Side-chain swaps in a nanobody against a NifU C-terminal domain

The target is a bacterial NIF system FeS cluster assembly NifU C-terminal domain-containing protein. Its site consists mainly of helical surface and adjoining loops, with both nonpolar and charged residues.

Target sequence: MDKIKAIIDETIRPALKRDGGDLQVVSYKDNVLSIKYQGACGGCPHAAMGTLRFIEQTLKEKVNPDIVVKIA

Starting nanobody: QVKLQESGGGLVQPGESLTLSCAVSVRDFHDYTLGWYRQAPGKQREMVASINSGGTTNYLDSVKGRFTVSRDNTKNTVKLQMNSLKPEDTAIYYCNAYYFKNFIFNEYWGQGTQVTVSS

Co-folded model of the target and the binder:
């Protein structure tokens, strides 16, 4: 959790905020991170999916390859 | 049409070195995050090394100090210098490039190149 929170705050949220989006972490259990979108990143299905893929790829690279990200 | 072309794989003995190279034909290469992944038989594909658009690198713990990833934005290439190779480094190595902007995620994979370190 500590490492995931750091990557979210230092890398993921700044990238989303650049384009007018953000996220809120809902929970993390059994390698599943549940989130809610804020702002523009949830504006259409393609934006929501692209954002999800980016978050998941970043966490797999920096934390744990088994992490899955879902929208709560 | 995007192409990722890997080269430099082969058969080596333990302790030897290899350099993998990947030519990436994308627009705006400098905006991409580039990576090397590997997959041994019966195992999940794992990230070995990555380098983002700002030059920040990340490495799998078991390769830190032995492998170095680098990028050349003039030639649109990413390289993996692999030193002190061990039999456990035997795998198919894949080049990866991804781009995230305006909430669009584009990702491309190479076909892979075999690296075999004899036991």
């Amino acid at each position: 959790m500590d490492k995931i929170k750091a990557i979210i705050d230092e890398t993921i949220r700044p990238a989303l905020k650049r384009d007018g989006g953000d996220l809120q972490v809902v929970s993390y259990k059994d390698n599943v991170l549940s989130i809610k979108y804020q702002g523009a990143c949830g504006g259409c299905p393609h934006a929501a999916m692209g954002t999800l893929r980016f978050i998941e790829q970043t966490l797999k690279e920096k934390v744990n390859p088994d992490i899955v990200v879902k929208i709560a | 049409q995007v192409k990722l072309q890997e080269s430099g794989g082969g058969l080596v003995q333990p302790g030897e070195s290899l350099t993998l190279s990947c030519a990436v034909s994308v627009r705006d290469f400098h905006d991409y995050t580039l990576g090397w992944y590997r997959q041994a038989p019966g195992k999940q594909r794992e990230m070995v090394a990555s380098i983002n658009s700002g030059g920040t690198t990340n490495y799998l713990d078991s390769v830190k100090g032995r492998f170095t990833v680098s990028r050349d934005n003039t030639k649109n290439t990413v390289k993996l210098q692999m030193n002190s190779l061990k039999p456990e480094d035997t795998a198919i190595y894949y080049c990866n490039a991804y781009y995230f902007k305006n909430f669009i995620f584009n990702e491309y994979w190479g076909q892979g190149t075999q690296v075999t370190v004899s036991s």

Numbering is sequential along each chain, not by an antibody scheme. All structures and binding outcomes here are computed predictions, not measurements. Each round swaps binder residues in the best design so far, the incumbent, and is compared with it.

1. With Lys101 to Arg and Asn102 to Arg, both in CDR3, the design ranks higher and becomes the incumbent. Position 102 keeps its backbone hydrogen bond to target Asp19, while Arg101 grazes target Arg18 as well as Asp19. Binder Phe100 gains a backbone hydrogen bond to Arg18, which may explain the improvement.

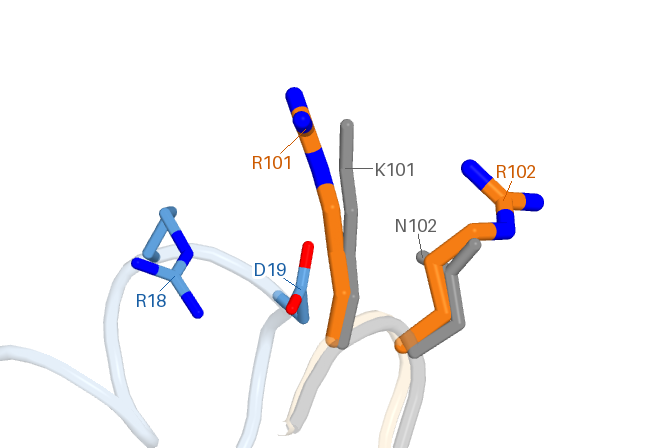
Lys101 to Arg and Asn102 to Arg beside target Arg18 and Asp19, with old side chains gray, new ones orange and target residues blue. In every panel, a dashed line is a polar contact in that particular model; some don't hold up in repeat predictions, and the text doesn't count them.

2. Tyr99 to Thr in CDR3 increases predicted affinity and is kept. Neither side chain makes lasting contact with the target, so the contacts do not explain the gain.

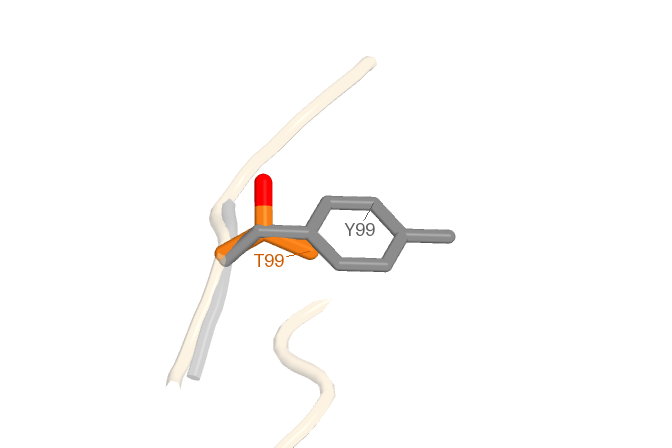
Tyr99 to Thr, with no target residue near enough to draw.

3. Arg101 to Ile with Phe105 to Tyr ranks lower and is dropped. Ile101 removes a positive charge near target Arg18 but loses touch with the target. Tyr105 lies against target Gly50, Arg53, Phe54 and Gln57, as Phe did. Either the shorter side chain at 101 or the added hydroxyl could be responsible.

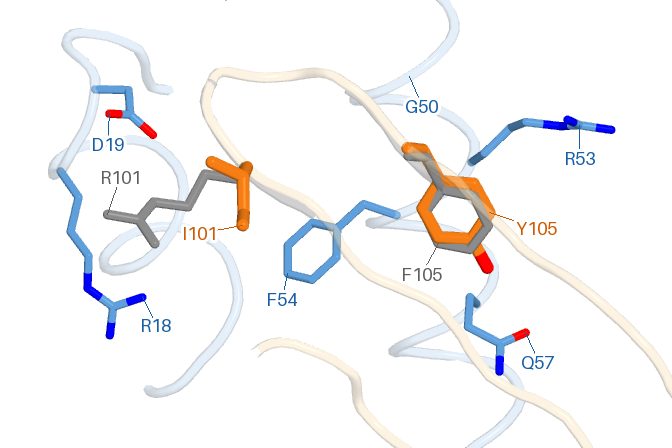
Arg101 to Ile and Phe105 to Tyr, with target Arg18, Asp19, Gly50, Arg53, Phe54 and Gln57.

4. Ser50 to Ile in CDR2 and Arg102 to Val decrease predicted affinity, so the incumbent stays. Ile50 sits more fully against target Glu61, binder Asn58 gains a hydrogen bond to that residue's backbone, and Val102 retains the backbone bond to target Asp19. These contacts show no obvious loss, though crowding an acid with a nonpolar group may be costly.

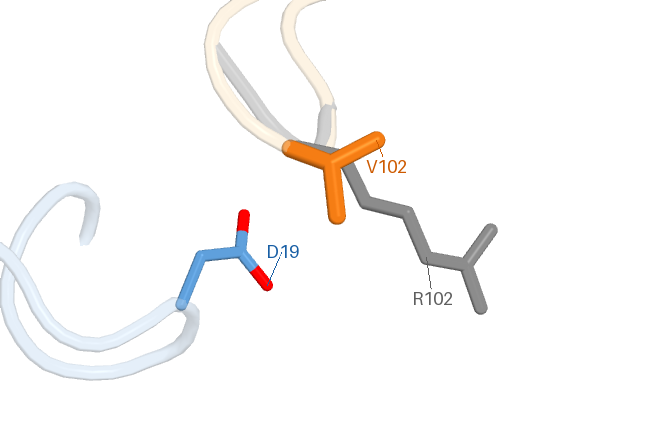
Arg102 to Val beside target Asp19.

5. Asn58 to Ser in CDR2 leaves the ranking about unchanged and is not adopted. Both small polar residues only brush target Glu61 and Lys62, consistent with a minor role at this stage.

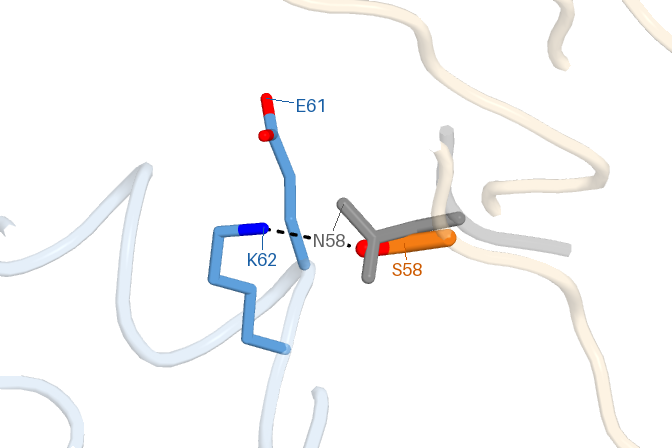
Asn58 to Ser near target Glu61 and Lys62.

6. Combining Arg102 to Asn with Phe103 to Ile ranks far lower and is discarded. The variant cannot be placed reliably on the target. In the incumbent, Phe103 nestles among target Leu16, Asp19, Gly21, Ala40, Cys41 and Ala47. Since the starting design docks with Asn102, replacing the flat ring with a smaller, branched chain is the likelier cause.

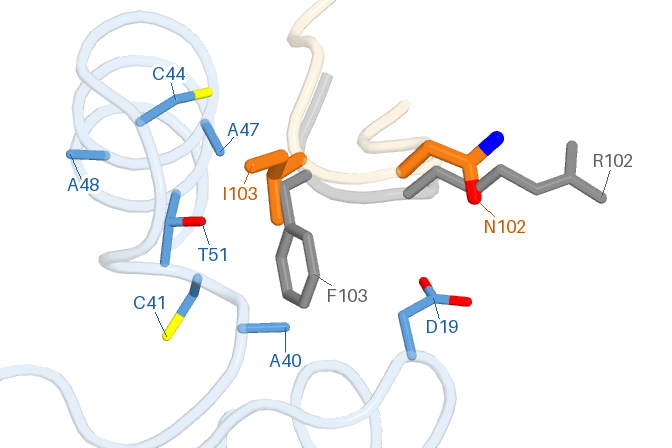
Arg102 to Asn and Phe103 to Ile, overlaid on the incumbent's pose near target Asp19, Ala40, Cys41 and Ala47.

7. After Ser53 to Asp and Thr56 to Ser in CDR2, the nanobody is predicted to bind more tightly, and both swaps carry forward. Position 53 stays clear of the target, but Ser56 hydrogen-bonds to target Lys62, which Thr only skimmed. Binder Asn58 now rests against Glu61 and Lys62, and Arg101 against target Arg18, suggesting a closer overall fit.

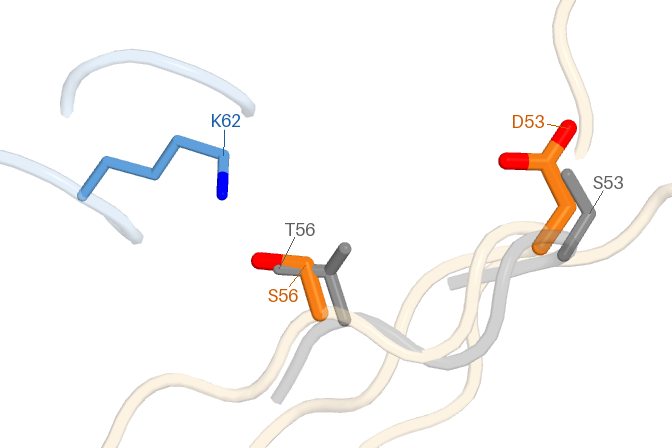
Ser53 to Asp and Thr56 to Ser, with target Lys62.

8. Tyr98 to Lys and Phe103 to Tyr sharply decrease predicted affinity, and neither is kept. Tyr98 lies across target Gln57 and Glu61 and hydrogen-bonds to the latter, whereas Lys offers only a salt bridge to Glu61. Tyr103 gains a hydrogen bond to the backbone of target Asp19 but loses Gly21. Binder Tyr37 switches from Gln57 to Glu61, and Asn58 loses its packing. The new polar bonds apparently cannot offset the disturbed fit.

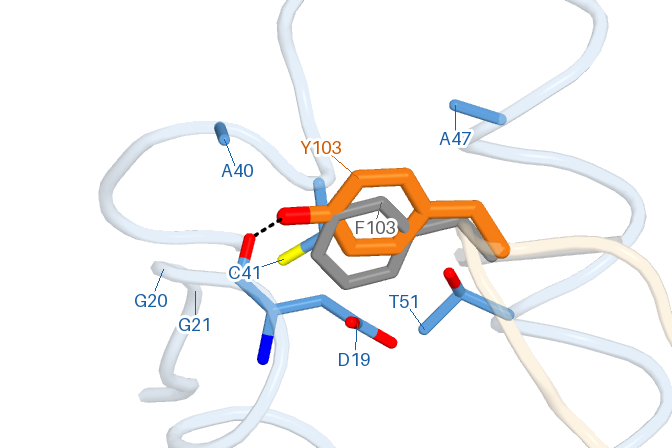
Phe103 to Tyr among target Asp19, Gly21, Ala40, Cys41 and Ala47.

9. Asp53 to Ser with Arg101 to Lys ranks about level, and the incumbent remains. Position 53 is still out of contact. Lys101 leaves target Arg18 and just reaches Asp19, while binder Phe100 loses its backbone bond to Arg18. That bond therefore seems dispensable, perhaps because relieving charge repulsion compensates.

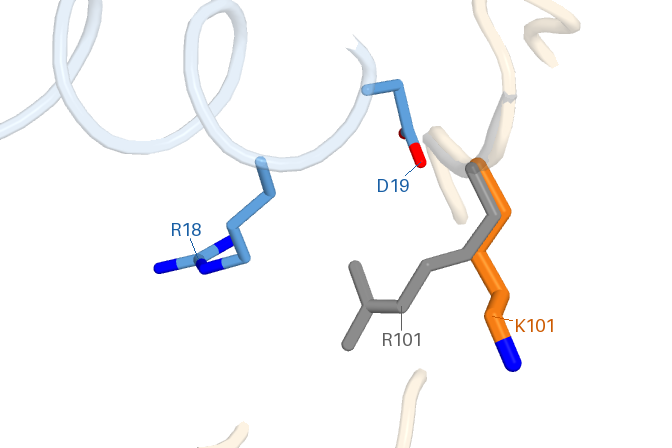
Arg101 to Lys beside target Arg18 and Asp19.

10. The design carrying Tyr98 to Ser and Glu107 to Trp ranks far lower and is set aside. Ser98 no longer reaches target Gln57 or Glu61. Trp107 leans on Gln57 but forfeits the salt bridge to target Arg53. Binder Tyr37 gains a hydrogen bond to Glu61, yet Asn58 loses its packing and Phe100 loses target Gly50. Removing both a ring and a charge pair plausibly loosens the interface.

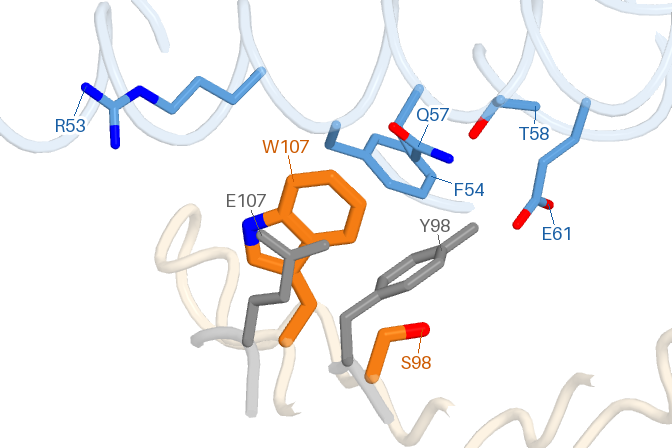
Tyr98 to Ser and Glu107 to Trp, with target Arg53, Gln57 and Glu61.

11. Asp31 to Thr and Thr33 to Ser in CDR1 increase predicted affinity, giving a new incumbent. Position 31 is away from the target before and after, and Ser33 gives up a faint contact with target Glu61. No new interaction accounts for the result.

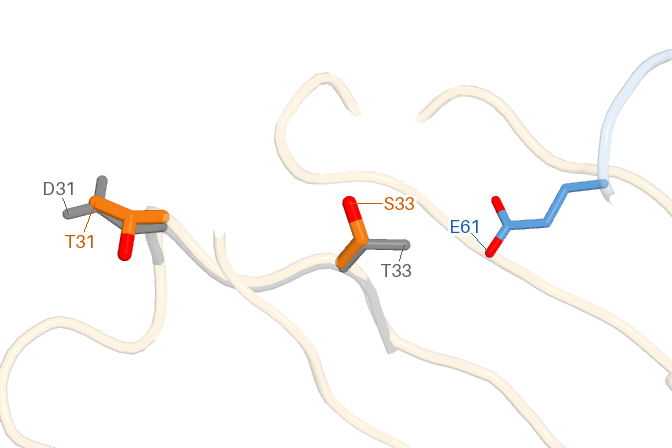
Asp31 to Thr and Thr33 to Ser, with target Glu61.

12. Pairing Arg101 to Lys with Phe103 to Leu ranks far lower, and the pair is rejected. No dependable binding arrangement emerges. Lys101 is tolerated in round 9, which points to Leu103: although hydrophobic, it may not fill the space between target Leu16, Cys41 and Ala47 as a ring does.

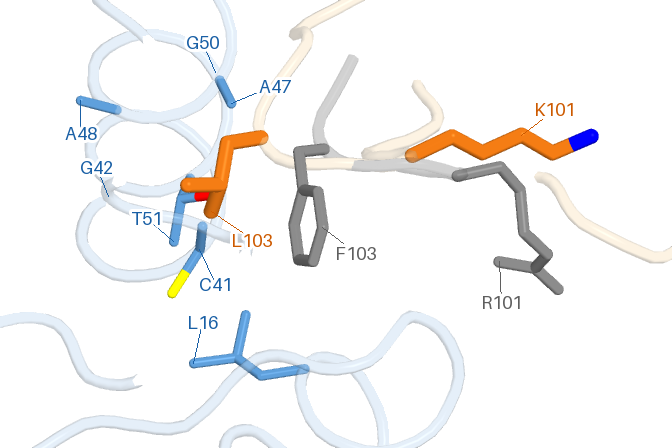
Arg101 to Lys and Phe103 to Leu, overlaid on the incumbent's pose near target Leu16, Cys41 and Ala47.

13. With Asn52 to Glu in CDR2, the design is predicted to bind more weakly, and Asn stays. Glu turns a glancing contact with target Lys62 into a salt bridge, but also approaches the negative target Glu61, and binder Ser56 loses its bond to Lys62. Repulsion and the displaced bond probably outweigh the new pairing.

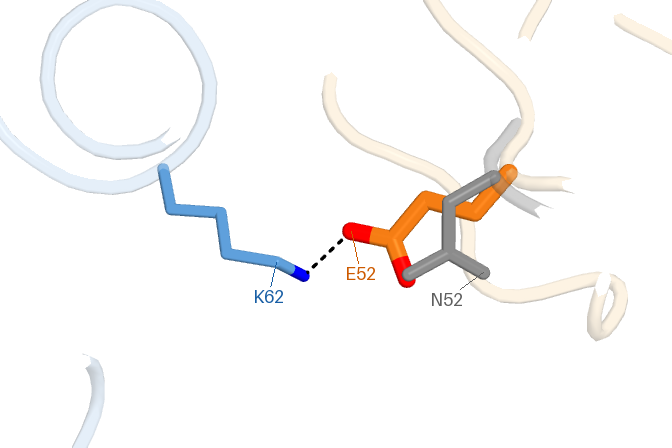
Asn52 to Glu beside target Lys62.

14. Phe103 to Asn with Ile104 to Val ranks far lower and goes no further. The model finds no convincing placement. Ile104 has no persistent target contact, so the probable cause is putting a small amide into Phe103's largely nonpolar niche.

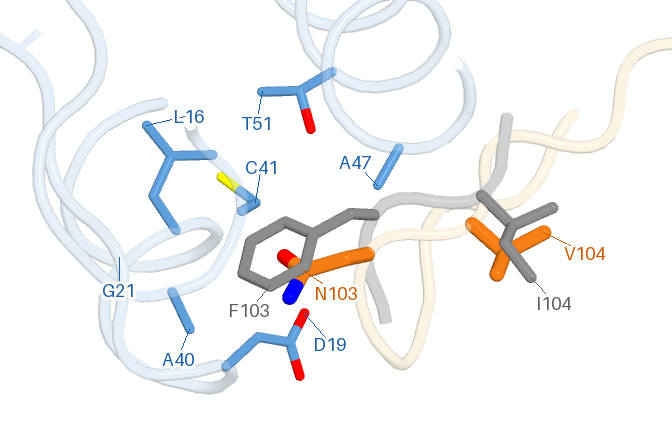
Phe103 to Asn and Ile104 to Val, with target Leu16, Asp19, Gly21, Ala40, Cys41 and Ala47.

15. Arg101 to Ser and Phe103 to Gln also greatly decrease predicted affinity and are not retained. The docking is again uncertain. Gln is longer than Asn but still lacks a hydrophobic face, and losing Arg101's contact with target Arg18 may add to the penalty.

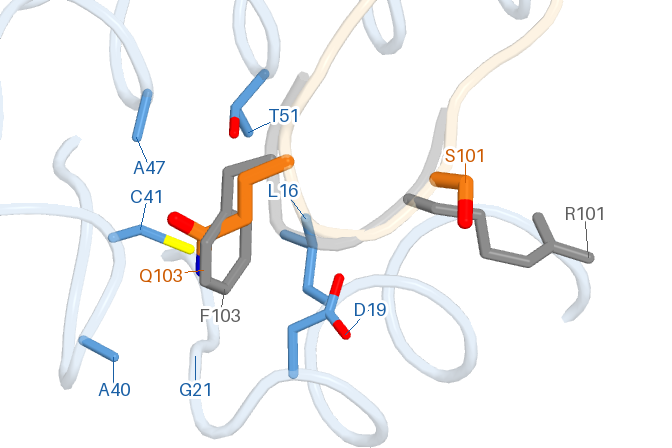
Arg101 to Ser and Phe103 to Gln, with target Leu16, Asp19, Gly21, Ala40, Cys41 and Ala47.

16. Phe100 to Trp together with Phe105 to Leu ranks far lower, leaving the incumbent in place. No trustworthy complex is obtained. In the incumbent, Phe100 covers target Leu16, Gly50, Thr51 and Phe54, and Phe105 shares Gly50 and Phe54. Trp may be too bulky or Leu too small; the pairing cannot separate them.

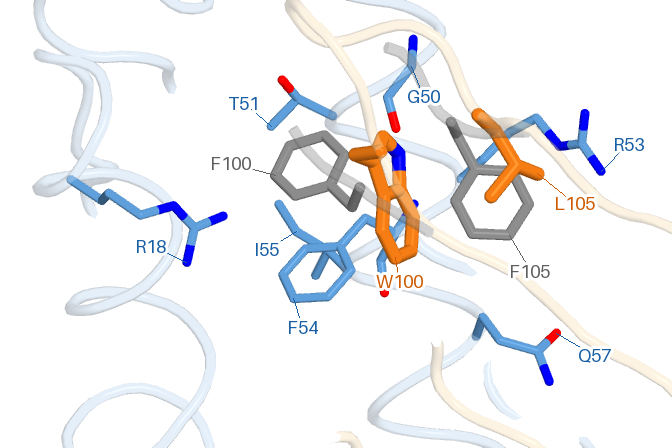
Phe100 to Trp and Phe105 to Leu, overlaid on the incumbent's pose near target Gly50, Thr51, Arg53, Phe54 and Gln57.

The best design is that of round 11, which also carries the swaps of rounds 1, 2 and 7. It ranks far higher than the start, and its predicted interface is moderately confident.

Final nanobody: QVKLQESGGGLVQPGESLTLSCAVSVRDFHTYSLGWYRQAPGKQREMVASINDGGSTNYLDSVKGRFTVSRDNTKNTVKLQMNSLKPEDTAIYYCNAYTFRRFIFNEYWGQGTQVTVSS

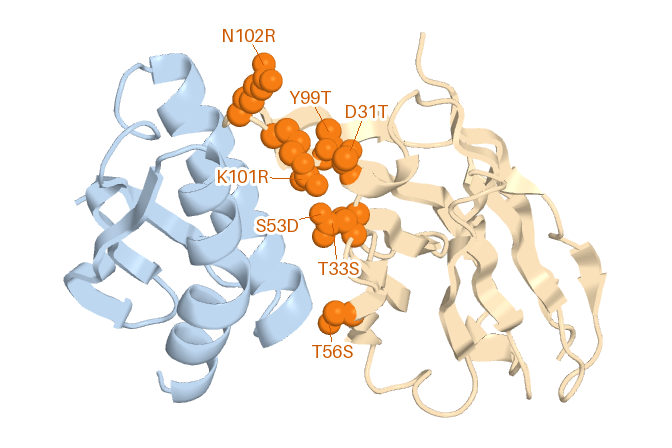
The final complex, with the target pale blue, the binder pale orange and side chains that differ from the start as orange spheres.

The predictions favor an aromatic CDR3 core: binder Phe103 among target Leu16, Ala40, Cys41 and Ala47, Phe100 and Phe105 over target Gly50 and Phe54, and Tyr98 across target Gln57 and Glu61. Every variant replacing one of these rings ranks lower, most by far, although each includes a second swap.

Around the core, the favored design pairs binder Glu107 with target Arg53 and bonds the backbone of Arg102 to target Asp19, while position 101 accepts Arg or Lys. Framework Tyr37 and Met47 meet target Gln57 and Glu61, respectively. Beside target Glu61 and Lys62, the predictions favor small, neutral polar residues such as binder Asn52, Ser56 and Asn58. They disfavor an acid at 52, aliphatic or polar replacements at 103, and trading aromatic packing for a salt bridge.